Reading substitutions in a nanobody against a MarR-type protein

The site on this MarR-type helix-turn-helix protein poses a chemical problem: its largely helical surface mixes greasy leucines with charged arginines and glutamates. A binder has to cover the former while leaving the latter access to water or a polar partner. All structures and outcomes here are computed, so each verdict reflects a prediction rather than an experiment.

Target: MNENRETLILDLSASFRKMIRLLQNDINTRFSEHMPYNEFSVLRALFLRSPQMASQIASEVNVTSSHITAVTDRLVRKGFVERKRSNSDRRIVYLEITENGREVTEKLEAVRKEYYKEKFKGWSDQEIEMVLELFGRVL

Starting nanobody: EVQLVESGGGLVQAGGSLRLSCAASGSIFGIELAGWYRQAPGKQRVVVASIYSSGLKIYSNSVKGRFTISRDNAKNTVYLQMNSLKPEDTAVYYCWLLTALGQLYWGQGTQVTVSS

In silico complex, binder last:
């Protein structure tokens, strides 16, 4: 591998790192008017599959049990999540998203989708397809 | 606990076909992206194929036209149809998947051996 190719590969790596941080920061900023992103992560997990135990969610979003409890308390207070006790084992408590929780989740998903549309609006369909093909060669 | 279970590997003569299956046991949050890689002993892993939730499929050049990746969302299962097999396809085949929550899982692999 010659030095010019090595330089291009290192530039590509730097570009990936910058892009990930930029996208995360931009999404967090747009969500801040509604809820912190860490609360949204828990709510989104329940939107995709509800009901669930808090431990299942904590594992899937990689957070501690004390963090998930604090976030869950806030979501319950806001009316987005309910706690329910298992009929078969009353020691087990499940979290279930409410209709209001589904509505706010859909709103925030729309905010995220519109952000990506705007961010990449200058890319042609062919360019997007090319990037997907190139990523597929190394995934 | 999520586990990926591969099946369908085995011994086959050159020119033959195999269909690999990869089923996710347990609860997952949907599959955004899934795929297969393979690894021969003492060599680095080699990408085989991937499939997006949209149905977009990407293949390595060495398998294009011979292999087909597909998925069954209701069963949380990913398939690899391998036709026109060659001895160079001999490897352990591993499936992997990326969930809608960003978790990556992979299986323990299934052996495919193609004899001449």
């Amino acid at each position: 591998m010659n030095e010019n190719r090595e330089t291009l590969i290192l530039d590509l790596s730097a570009s990936f790192r910058k892009m990930i941080r930029l996208l995360q920061n931009d999404i967090n900023t747009r969500f801040s008017e509604h809820m912190p992103y860490n609360e949204f992560s828990v709510l989104r997990a329940l939107f995709l599959r509800s009901p669930q135990m808090a431990s299942q969610i904590a594992s899937e979003v990689n957070v501690t049990s004390s963090h998930i409890t604090a976030v869950t308390d806030r979501l319950v207070r806001k009316g987005f999540v309910e706690r329910k006790r298992s009929n078969s084992d009353r020691r087990i408590v499940y979290l279930e998203i409410t209709e209001n929780g589904r509505e706010v989740t859909e709103k925030l998903e729309a905010v995220r989708k519109e952000y990506y549309k705007e961010k990449f609006k200058g890319w042609s369909d062919q360019e997007i397809e090319m990037v997907l093909e190139l990523f597929g060669r190394v995934l | 606990e999520v586990q990926l279970v591969e099946s369908g590997g085995g011994l086959v003569q050159a020119g033959g076909s195999l269909r690999l299956s990869c089923a996710a046991s347990g609860s997952i949050f949907g599959i955004e992206l899934a795929g297969w890689y393979r690894q021969a002993p003492g060599k680095q892993r080699v990408v085989v194929a991937s499939i997006y939730s949209s149905g977009l499929k990407i293949y390595s050049n060495s398998v294009k036209g011979r292999f087909t990746i597909s998925r069954d969302n209701a069963k949380n299962t990913v398939y690899l149809q391998m036709n026109s097999l060659k001895p160079e396809d001999t490897a352990v085949y591993y499936c992997w998947l990326l969930t809608a929550l960003g978790q990556l899982y992979w299986g323990q692999g299934t052996q495919v051996t193609v004899s001449s």

Numbering is sequential along each chain, not by an antibody scheme. Every substitution is in the nanobody, and each variant is built on and compared with the running best, initially the starting design.

Is E32K/S50A/L56V positive, negative or null for predicted affinity?

Result: Strongly negative. No reliable pose emerges. In the starting design, E32 in CDR1 grazes target R44, while in CDR2, S50 grazes target G136 and L56 rests on target L132. Lysine may repel the arginine and valine may fall short of the leucine, but the effects cannot be separated.

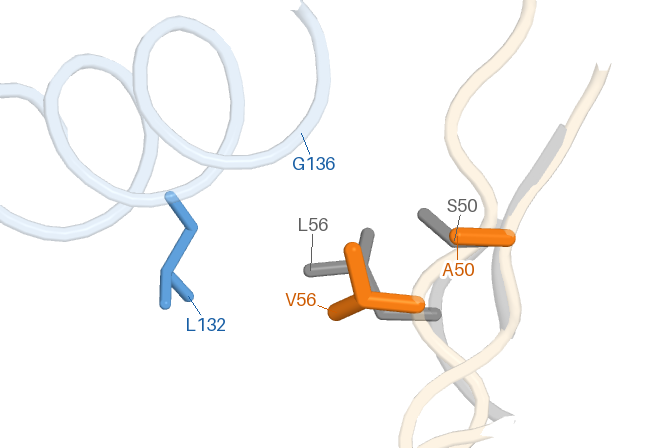
L56V and S50A overlaid on the earlier pose near target L132 and G136, with old side chains gray, new ones orange and target residues blue. Dashes in these pictures mark polar contacts in a single prediction; the text goes by what most predictions agree on, which may be fewer bonds.

Should I expect I28V/L33V/I58L to change binding or leave it intact?

Result: Predicted binding stays about the same, and the starting design remains the running best. CDR1 positions 28 and 33 lose their faint contacts with target R49 and L139. Position 58 in CDR2 shifts from target E133 and G136 to L132, and binder Q103 loses its hydrogen bonds to the target backbone at S59 and E60. These conservative swaps seem tolerated together.

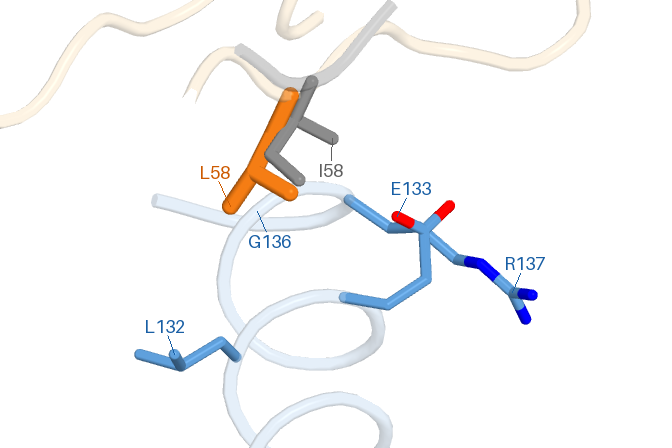
I58L beside target L132, E133, G136 and R137.

In the model, does S27W/I58V/A100Q tighten or loosen the complex?

Result: It tightens the complex and becomes the running best. W27 in CDR1 still meets target R49, with a broad ring of the kind that suits arginine. V58 adds target R137 to its contacts with E133 and G136, and Q100 in CDR3 keeps the backbone hydrogen bond to target R44. Binder Y52 gains a hydrogen bond to the backbone of target L132, while binder Q103 loses its bond to target S59. The credit belongs to the combination.

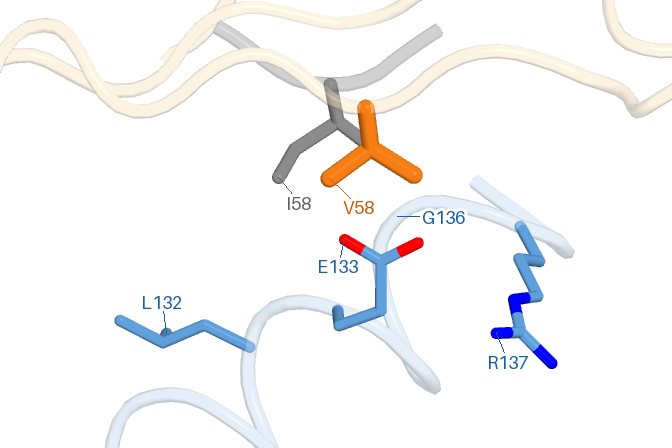
I58V beside target L132, E133, G136 and R137.

Briefly: Y52S/L101F and predicted binding?

Result: It impairs it severely, leaving no dependable pose. In the running best, Y52 in CDR2 lies against target L132 and hydrogen-bonds to the backbone there and at G136. L101 in CDR3 sits on target A45 and L48. Serine lacks tyrosine's reach and phenylalanine may crowd the helix, so either could be responsible.

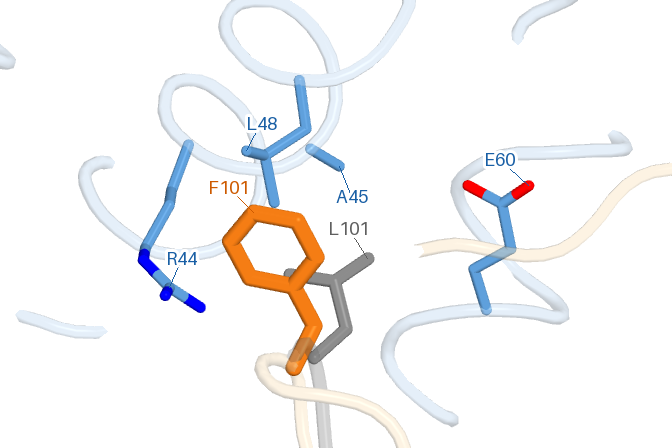
L101F overlaid on the earlier pose near target R44, A45, L48 and E60.

Is Y52E a gain, a loss or neutral for modelled binding?

Result: A large loss, with no convincing pose, and here one substitution accounts for it. Glutamate removes the ring covering target L132 and cannot donate a hydrogen bond to a backbone carbonyl as tyrosine can. The position probably needs that hydrophobic surface, that donor or both.

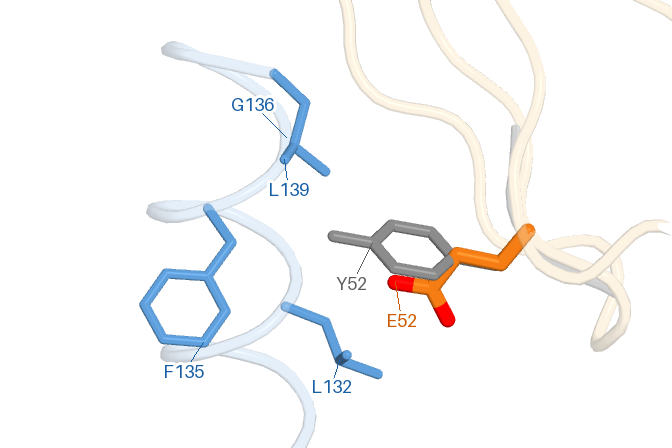
Y52E overlaid on the earlier pose near target L132, F135, G136 and L139.

How does F29L/L101D rate for predicted affinity?

Result: Strongly negative, and the model cannot place the binder reliably. F29 in CDR1 and L101 both contact target A45 and L48 in the running best, and F29 also reaches target E60. Aspartate would bring a charge onto this nonpolar patch, a plausible cost, though F29L is not separated from it.

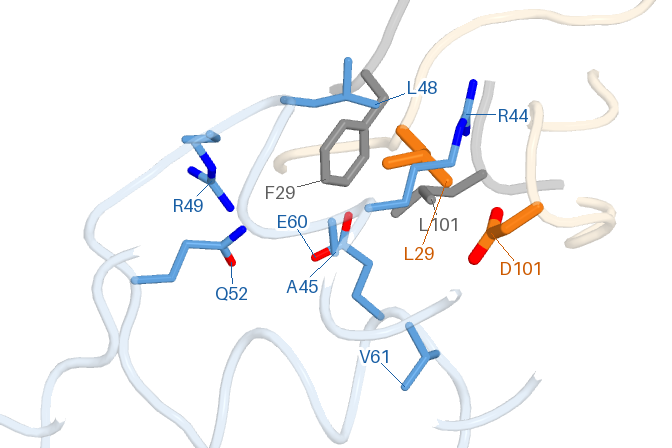
L101D and F29L near target R44, A45, L48, R49 and E60.

Should I expect K57G/L101Y to leave binding intact?

Result: No, the prediction is far worse and yields no trustworthy pose. K57 in CDR2 only brushes target E133, but glycine could make the loop floppier. Tyrosine may be too bulky for leucine's place on target A45 and L48. Either explanation remains possible.

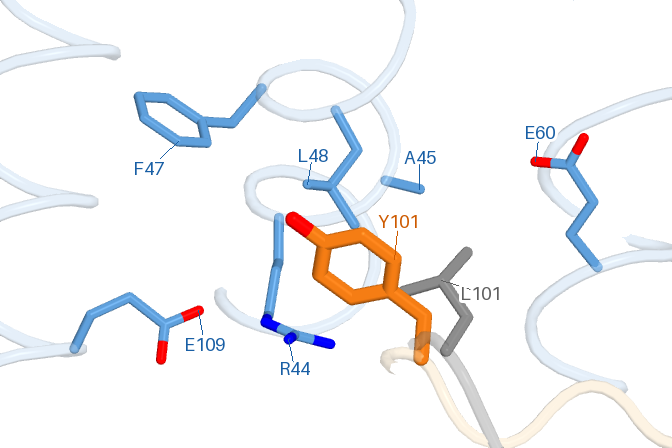
L101Y overlaid on the earlier pose near target R44, A45, L48 and E60.

Does S50L/L56M tighten or loosen the modelled complex?

Result: It tightens it, and the pair joins the running best. Position 50 trades a hydrogen bond to the backbone of target G136 for hydrophobic contact with target L139. The long, flexible M56 keeps target L132 and extends to E129 and E133. Binder framework residue Y37 now also lies against target L139 and hydrogen-bonds to its backbone. Fuller coverage of the target's C-terminal end probably explains the joint gain.

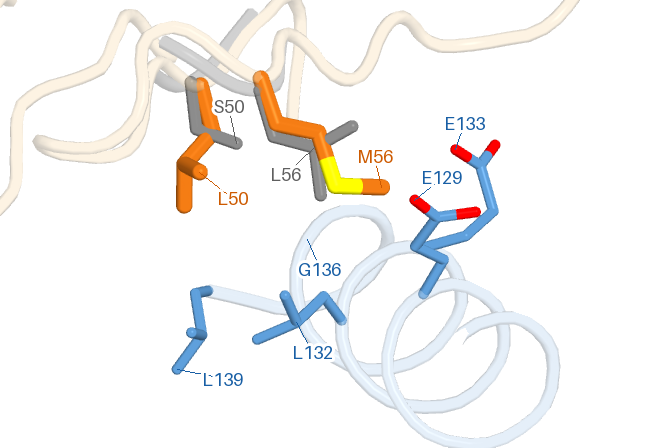
L56M and S50L beside target E129, L132, E133, G136 and L139.

In brief, what does V58Y do to predicted binding?

Result: It impairs it. Tyrosine touches the same target residues as valine, E133, G136 and R137, but other contacts suffer. Binder Y52 loses its hydrogen bond to target L132, M56 leaves target E129, and F29 leaves target R49. The larger ring may nudge the nanobody out of position.

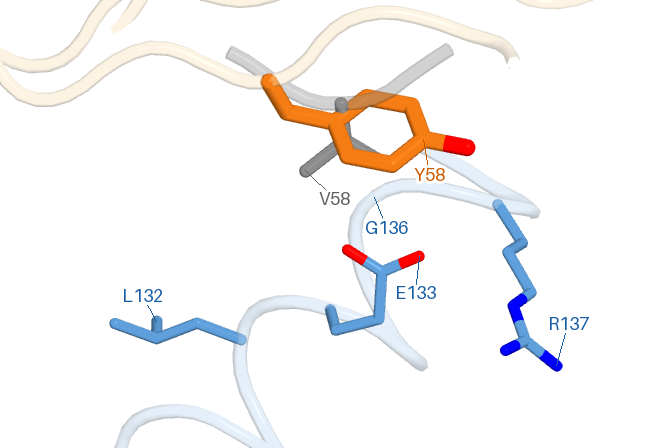
V58Y beside target L132, E133, G136 and R137.

Would the model label F29V/L33D a gain, a loss or neutral?

Result: A large loss, without a credible pose. In the running best, F29 contacts target L48, R49 and E60, whereas L33 hardly reaches target L139. Aspartate at 33 might put a charge near that leucine or disturb the nanobody's own packing, but the contacts do not identify the cause.

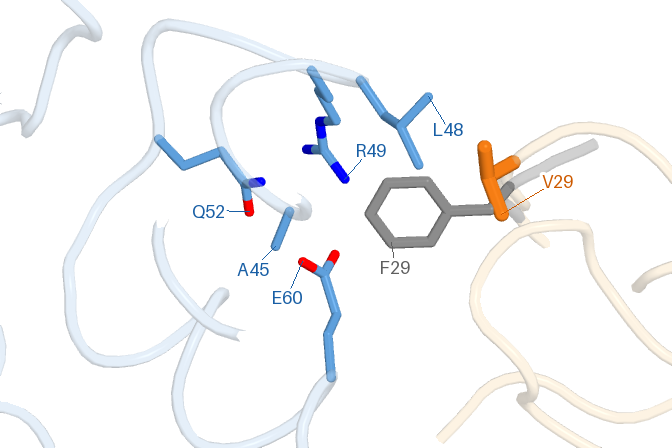
F29V overlaid on the earlier pose near target A45, L48, R49 and E60.

Is V58E/L101F positive, negative or null for computed affinity?

Result: Strongly negative, with the binder's placement uncertain. Glutamate at 58 could pair with target R137, but it could also repel target E133. Phenylalanine again replaces the leucine on target A45 and L48. Its recurrence casts suspicion on L101F without isolating it.

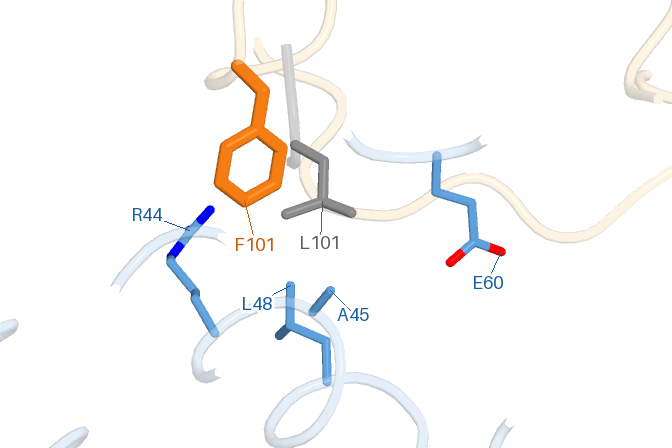
L101F overlaid on the earlier pose near target R44, A45, L48 and E60.

Should I expect F29L/W96Y to preserve binding or alter it?

Result: It alters predicted binding, much for the worse. L29 keeps target L48 but gives up R49 and E60. In CDR3, Y96 fails to hold the contact that tryptophan makes with target L139. Binder V47 and V58 also lose target V138 and R137, respectively, although binder Q103 gains contact with target E60. A weakened hold on the target's C-terminus is one possible explanation.

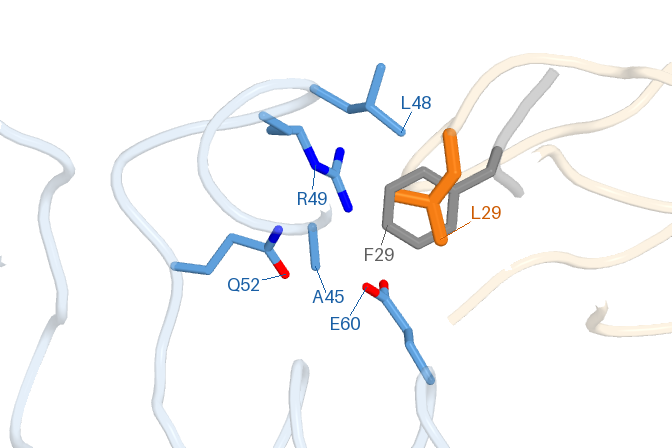
F29L beside target A45, L48, R49, Q52 and E60.

In the model, is the complex tighter or looser with F29W/L50M?

Result: Neither; it is about the same, so the running best stands. W29 exchanges target R49 for A45 and Q52, and M50 adds target G136 while keeping L139. Binder Y52 gains a hydrogen bond to the backbone of target G136, and binder Q103 gains contact with target E60. Extra contacts need not improve a prediction.

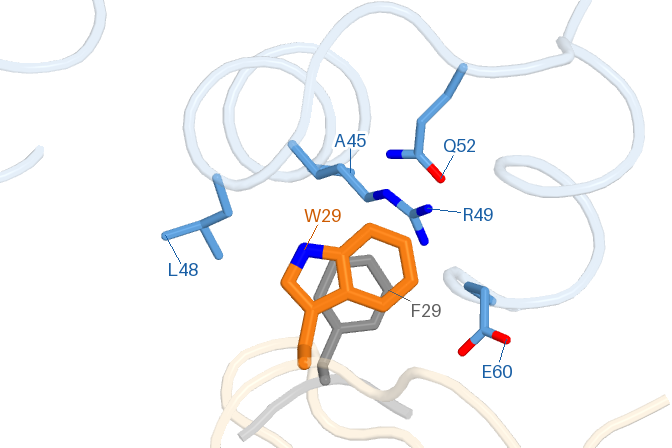
F29W beside target A45, L48, R49, Q52 and E60.

Briefly: L33F/L50I/M56V and modelled binding?

Result: It impairs it greatly. F33 now presses on target L139 and I50 touches G136 as well as L139, but V56 retains only target L132. Binder W96 loses target L139, and binder V47 and V58 lose target R137. F33 may displace W96, or valine may be too short at 56.

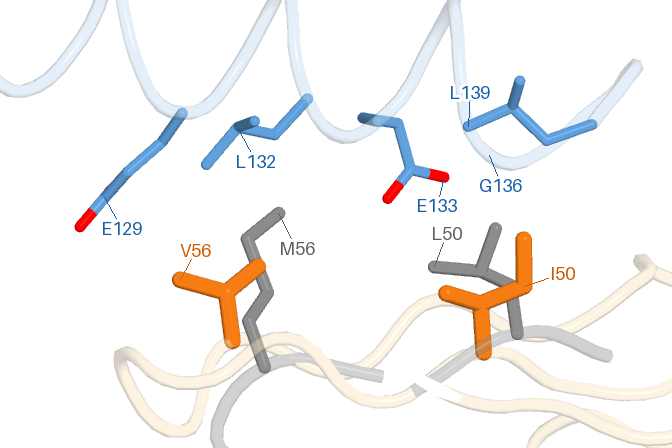
M56V and L50I beside target E129, L132, E133, G136 and L139.

Is F29S a predicted gain, a loss or neutral?

Result: A gain, and it is carried forward. Serine gives up phenylalanine's contacts with target R49 and E60 and only grazes L48. Meanwhile binder W27 reaches target E60, L101 adds target R44, and Q103 recovers its hydrogen bond to the backbone of target S59. Removing the ring may let these neighbours settle closer. It also suggests that losing the ring alone does not explain the poor F29L and F29V combinations.

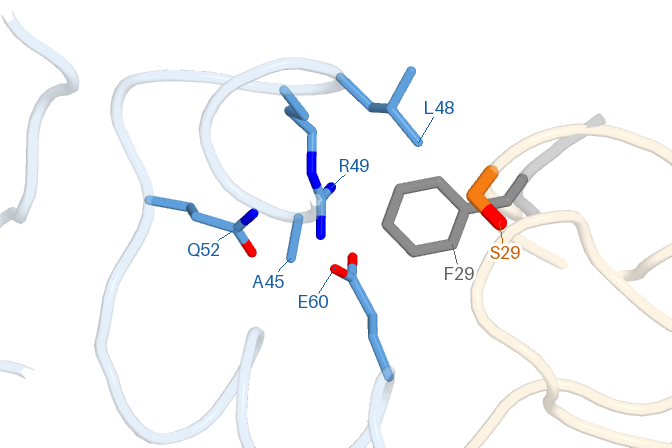
F29S beside target A45, L48, R49, Q52 and E60.

The best design overall carries S27W/F29S/S50L/L56M/I58V/A100Q. Its interface is modelled with confidence, and its predicted binding is far better than that of the starting design.

Final nanobody: EVQLVESGGGLVQAGGSLRLSCAASGWISGIELAGWYRQAPGKQRVVVALIYSSGMKVYSNSVKGRFTISRDNAKNTVYLQMNSLKPEDTAVYYCWLLTQLGQLYWGQGTQVTVSS

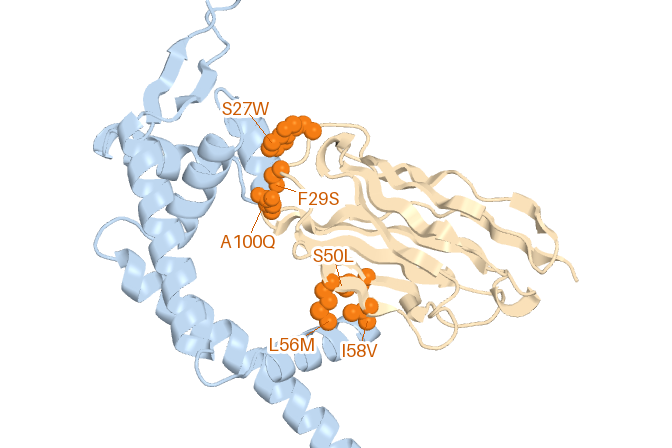
The whole final complex, with the target pale blue, the binder pale orange and side chains that differ from the start as orange spheres.

For this target, the predictions favor a binder that covers two patches. At the target's C-terminal end, they favor hydrophobic and aromatic side chains: binder Y37, L50 and W96 around target L139, and binder V47 against target R137 and V138. Along the adjoining helix, they favor tyrosine at binder position 52 to cover target L132 and bond to its backbone, a long methionine at 56, and a compact aliphatic residue at 58.

At the patch spanning target R44 to E60, they favor binder W27 against R49 and E60, leucine at 101 on A45 and L48, and a small serine at 29. The backbone of binder Q100 hydrogen-bonds to target R44, and the polar Q103 bonds to the target backbone at S59.

The clearest things to avoid are glutamate at binder position 52 and tyrosine at 58, each unfavorable on its own in the model. Aromatics or aspartate at 101, valine at 56, aspartate or phenylalanine at 33, and tyrosine at 96 also warrant caution, though they appear only alongside other substitutions.